Nanobody variants against the flagellar brake protein YcgR

The target is the flagellar brake protein YcgR from Thauera aminoaromatica.

Target sequence: MAELSTPSPASPAPLDGGRGDELEKFTLRGARQILQLLQDLITHRGLITAHTGGGHSFMTAVLKVDEERGRVVLDPSPDPQANRRALAAPRLTCVTQLDGIRIQFPLVGLGEGQDKGRPALFAPLPAEMLRLQRREFYRLQVPLAHELSCLLKAEDLARKPVEVSARVIDIGAGGVAVVVPTGAAEFVIGGTLPACRLALPDGEPIELDLEVRNLNRQTQRNGTEQLRVGLRFAALPRAADTRIQRYIFKTERALNAKARGGL

Starting nanobody sequence: DVQLVESGGGLVQAGGSLRLSCAASGFTFSSYAMYWGRQAPGKGREWVSGITSAGFSTAYASSVKGRFTISRDNAKNTLYLQMNNLKPEDTALYYCAREWPSFSAYLAEYMQHWGQGTQVTVSS

All structures here are predicted, and every verdict on binding is computed from their interfaces rather than measured.

The first step is Trp100Leu in the binder's CDR3 (numbering is sequential along each chain), where the tryptophan only grazes target Ile189. The prediction flags a large possible loss of affinity. The variant cannot be placed reliably on the target, so there are no new contacts to read. So slight a contact hardly explains the loss, and the indole may instead be supporting the loop. The starting design remains the incumbent.

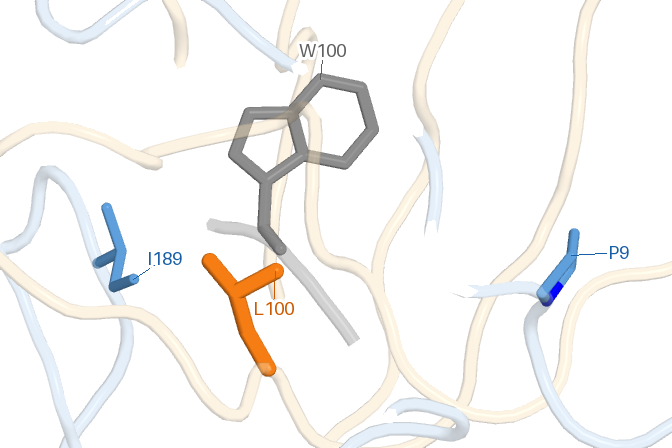
Trp100Leu with target Pro9 and Ile189, showing the old side chain in gray, the new one in orange and the target's residues in blue. The close-ups each come from a single predicted structure, whose polar contacts are dashed; only those that persist from model to model count as bonds in the text.

Next, Ser104Glu replaces a CDR3 serine that brushes target Gln104. The variant's predicted affinity is about the same. The glutamate forms a salt bridge with target Arg139, but the pairing may only repay the cost of desolvating and ordering a long, charged side chain. The replacement is not kept.

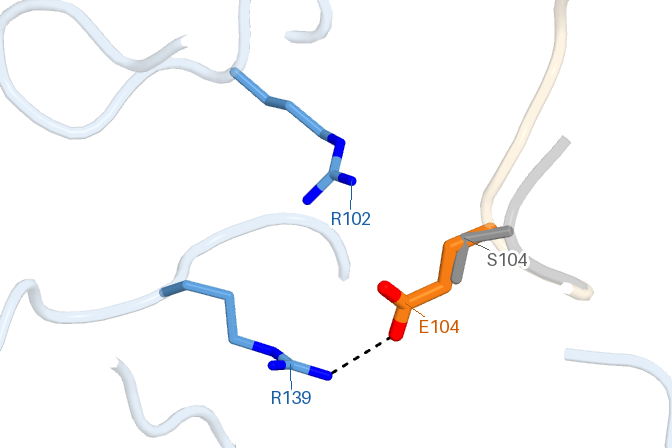
Ser104Glu with target Arg102 and Arg139.

Trp100Ser returns to the tryptophan at the edge of target Ile189. Predicted binding worsens sharply, and again the model settles on no dependable arrangement. Neither an aliphatic nor a small polar residue stands in for the ring, which suggests that its size or shape matters to the binder's own conformation. Trp100 stays.

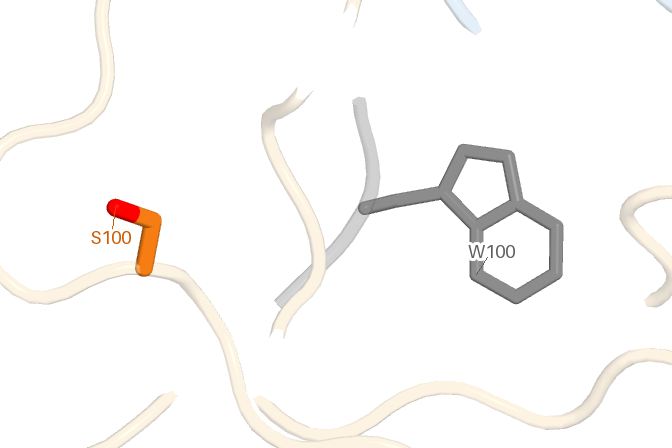
Trp100Ser, with the old binder laid onto the new pose and no target residue near enough to draw.

Thr52Trp alters CDR2, where the threonine lies against target Glu186, Phe187 and Val188. Compared with the incumbent, this binder shows a large loss of predicted affinity. No trustworthy complex emerges. The threonine probably sits too close to this target loop to leave room for an indole, and the incumbent is unchanged.

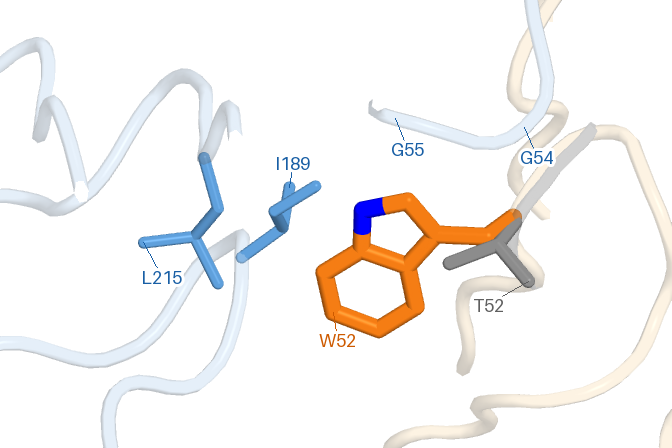
Thr52Trp, with the old binder overlaid on the new pose and target Gly54, Gly55, Ile189 and Leu215 drawn.

Ser104Asp revisits the serine that lightly contacts target Gln104. The modelled complex suggests that it tightens binding. The aspartate makes a salt bridge with target Arg102, and the binder shifts, bringing its Phe103 against target Gly190 and its Leu107 against target Thr93. Hydrogen bonds are lost from binder Ser31, Ala54 and Glu99 to target Arg217, Glu186 and Gly54, respectively. Glutamate offered the same charge without a gain, so the shorter reach of aspartate, or the repositioning that comes with it, is the likelier cause. This variant becomes the incumbent.

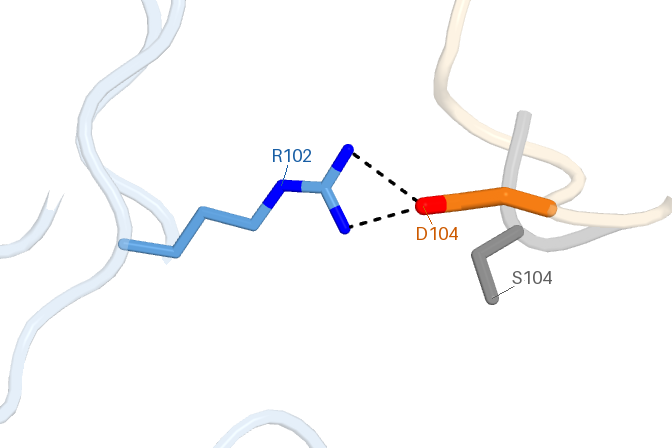
Ser104Asp with target Arg102.

Gly50Lys puts a side chain on a CDR2 residue that has only marginal contact with target Val188. The calculation points to a possible loss of affinity, and a large one. The binder's placement becomes uncertain. A long, charged residue plausibly has no room here, and could be forced against the hydrophobic valine or the binder's own side chains. Gly50 is retained.

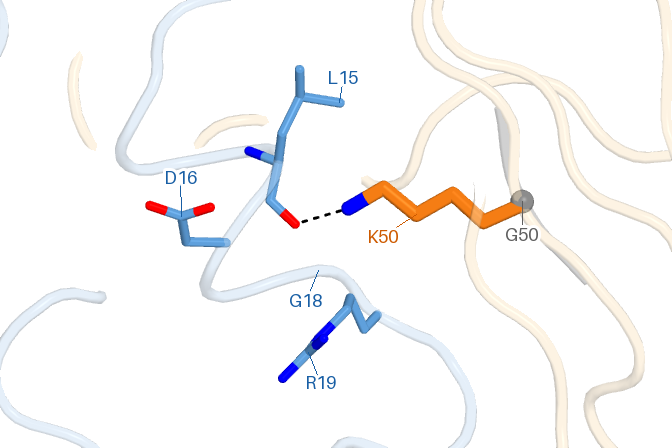
Gly50Lys, with the old binder laid onto the new pose and target Leu15, Asp16, Gly18 and Arg19 drawn.

Leu107Ile changes a CDR3 leucine that, in the incumbent, rests on target His51 and Thr93. The variant's predicted affinity increases. In a shifted pose, the isoleucine nestles against target Gln104, Phe105, Pro106 and Leu130, and its backbone hydrogen-bonds to Gln104. Binder Thr52 and the Ala54 backbone gain hydrogen bonds to target Glu186, and binder Tyr106 meets target Leu132. Branching at the beta carbon may favor an extended backbone that suits this target strand. The salt bridge from binder Asp104 to target Arg102 disappears, so that particular pair seems dispensable. Leu107Ile is carried forward with Ser104Asp.

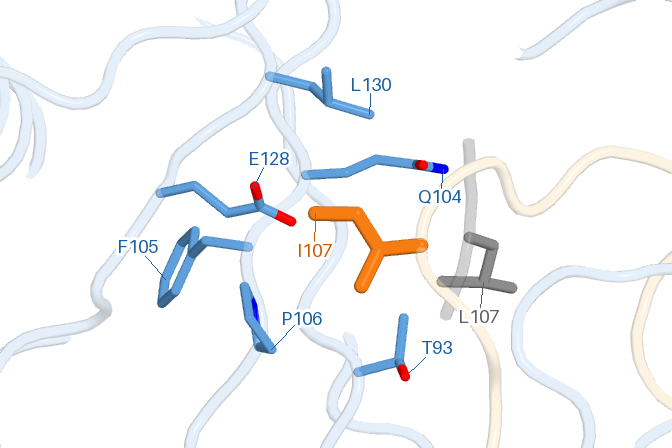
Leu107Ile, with the old binder overlaid on the new pose, among target Thr93, Gln104, Phe105, Pro106, Glu128 and Leu130.

The next step is Thr52Lys, at a threonine that now hydrogen-bonds to target Glu186 while still lying along Glu186 to Val188. Computed binding worsens. The lysine keeps that packing, bonds to the Glu186 backbone and forms a salt bridge with target Glu155. The binder moves, however: its Ala54 and Phe56 leave target Leu157, Ala54 loses its bond to Glu186, and new contacts appear between the two chains' N-terminal segments. Accommodating the longer side chain seems to cost CDR2 more than the charge pair returns. The incumbent stands.

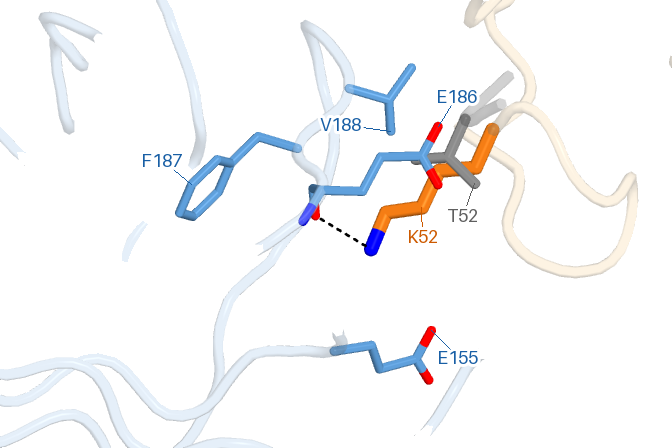
Thr52Lys with target Glu155, Glu186, Phe187 and Val188.

Ser57Asn/Phe103His changes CDR2 and CDR3 together. Binder Ser57 just reaches target Glu155, while Phe103 contacts target Leu15, Ile189, Gly190 and Arg213 and pairs backbone to backbone with Arg213. The modelled complex suggests much looser binding. Asn57 remains peripheral, and His103 keeps Ile189 and the pairing with Arg213 but gives up Leu15 and Gly190. As the pose shifts, CDR3 picks up other contacts, but binder Thr52 and Ala54 lose their hydrogen bonds to target Glu186, as does binder Tyr106 to target Gln104. A more polar ring may suit this patch poorly, though neither replacement is tested alone. Both are discarded.

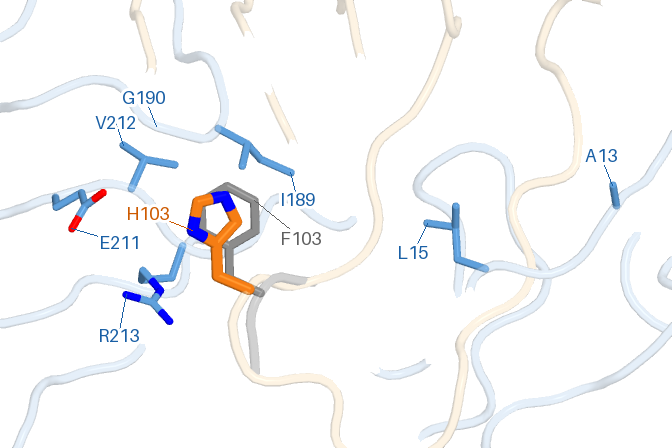
Phe103His with nearby target residues, including Leu15, Ile189, Gly190 and Arg213.

Ala54Ser/Phe56Gly lies wholly in CDR2. The alanine touches target Leu157 and bonds through its backbone to Glu186, and the phenylalanine covers target Leu157, Ala158 and Arg159. The prediction flags a possible gain in affinity. Ser54 hydrogen-bonds to target Glu186 through both side chain and backbone, and its backbone also bonds to Arg159, while Gly56 merely skims target Glu155 and Arg159. The added polar contacts may outweigh the lost aromatic packing, or glycine may let the loop settle more comfortably, but the contributions cannot be separated. Both replacements join the incumbent.

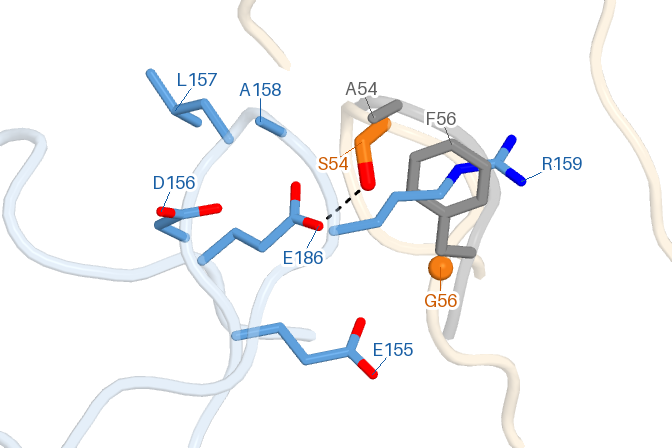
Ala54Ser/Phe56Gly with target Glu155 through Arg159 and Glu186.

Tyr35Phe removes the hydroxyl from a CDR1 tyrosine that leans on target Val188 and Ile189 and hydrogen-bonds to the Ile189 backbone. The variant's computed affinity falls steeply, and no convincing binding mode is found. Since the ring is preserved, the hydroxyl is the likely anchor, perhaps because it satisfies a backbone group that the interface shields from water. Tyr35 stays.

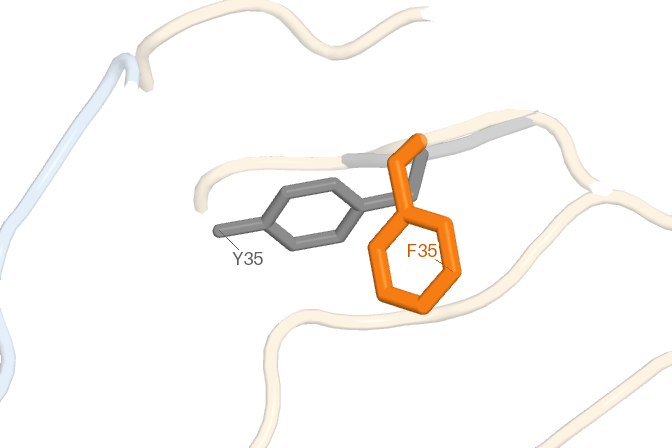
Tyr35Phe, with the old binder laid onto the new pose and no target residue close enough to show.

Thr52Ile/Ser54Trp replaces two binder residues that hydrogen-bond to target Glu186. The threonine also contacts target Phe187 and Val188, and the serine backbone bonds to Arg159. Binding is predicted to worsen greatly. Ile52 still touches Glu186 and Val188, and Trp54 lies on target Glu155 and Arg159, but neither keeps those hydrogen bonds. The binder shifts, gaining contacts that include a bond from its Ser57 to target Glu155, while its Ala33 leaves target Val188 and its Ser102 loses a bond to target Asn214. Stripping the hydroxyls from around Glu186 is a plausible cause, as is added bulk, and neither replacement can be blamed alone. The pair is dropped.

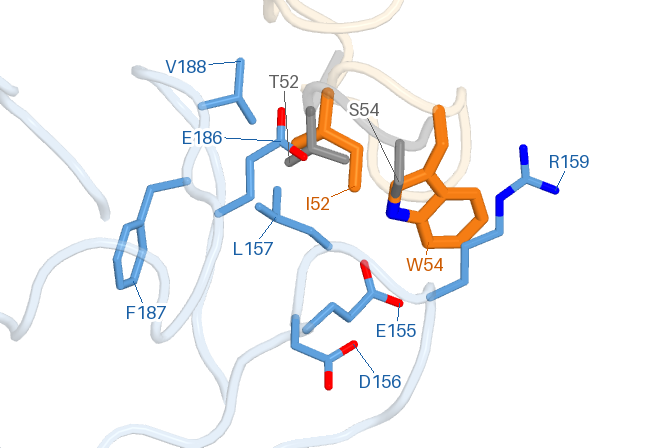
Thr52Ile/Ser54Trp with target residues including Glu155, Arg159, Glu186, Phe187 and Val188.

Thr52Trp is now tried on the current incumbent, whose threonine bonds to target Glu186 and sits against Phe187 and Val188. Relative to that design, the variant shows a large loss of predicted affinity. Once more the complex cannot be modelled with confidence, so the intervening changes have apparently opened no space for an indole. Thr52 is kept.

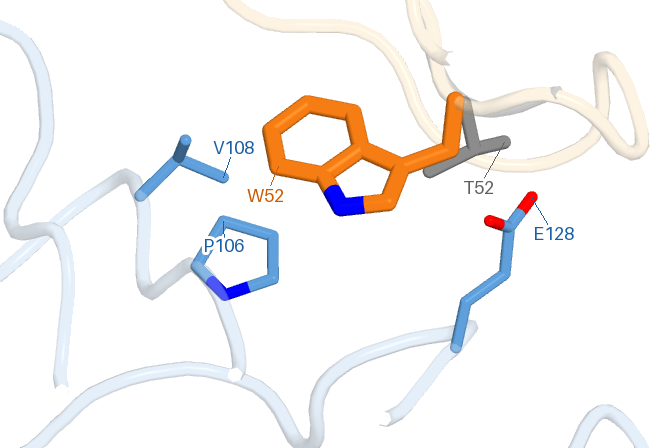
Thr52Trp, with the old binder overlaid on the new pose and target Pro106, Val108 and Glu128 drawn.

Thr52Tyr exchanges the same threonine, with the same contacts along target Glu186 to Val188, for a ring bearing a hydroxyl. The model suggests that binding loosens considerably. The tyrosine maintains the packing and bonds to the Glu186 backbone, but the binder is displaced. Its Ser54 loses the backbone bonds to target Arg159 and Glu186, its Ala33 leaves target Val188, and its framework meets the target's N-terminal segment. As with lysine, a larger residue appears to make its own contacts at its neighbors' expense. The incumbent is unchanged.

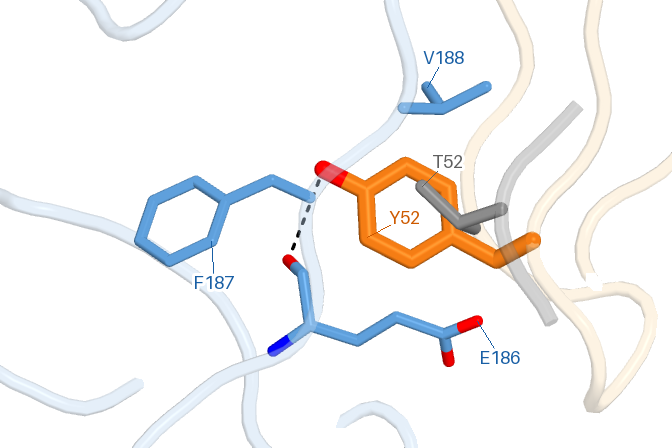
Thr52Tyr with target Glu186, Phe187 and Val188.

The best design overall carries Ala54Ser/Phe56Gly/Ser104Asp/Leu107Ile. It is predicted to bind far better than the start, and its interface is modelled with confidence.

Final sequence: DVQLVESGGGLVQAGGSLRLSCAASGFTFSSYAMYWGRQAPGKGREWVSGITSSGGSTAYASSVKGRFTISRDNAKNTLYLQMNNLKPEDTALYYCAREWPSFDAYIAEYMQHWGQGTQVTVSS

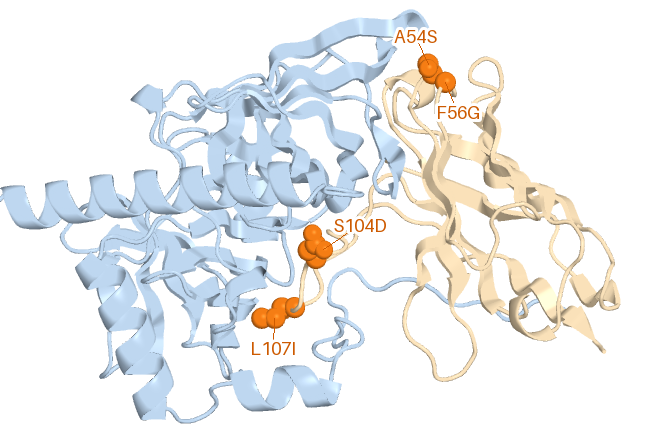
The whole final complex, with the target in pale blue, the binder in pale orange and the side chains that differ from the start as orange spheres.

The predictions favor a binder that fits closely around the target segment from Glu186 to Gly190. Small hydroxyl-bearing residues at binder positions 52, 53 and 54 converge on target Glu186, with Ser54 favored in the company of Gly56. Binder Tyr35 supplies both a ring against target Val188 and Ile189 and a hydroxyl for the Ile189 backbone.

In CDR3, the favored binder has phenylalanine at 103 against target Ile189, Gly190 and Arg213, and a short acidic side chain at 104, which in the final model forms its salt bridge with Arg213. Isoleucine is preferred to leucine at 107, against target Thr93, Gln104 to Pro106 and Leu130. Binder Tyr106 extends the interface to target Leu23, Leu132 and Phe137, although it is never varied. Trp100 is worth keeping despite its slight direct contact.

The predictions argue against long or bulky residues at binder position 52, lysine at 50, removal of the Tyr35 hydroxyl, and the pairs Ser57Asn/Phe103His and Thr52Ile/Ser54Trp. A new salt bridge does not by itself bring better predicted binding, and it should be weighed against what happens to the contacts around it.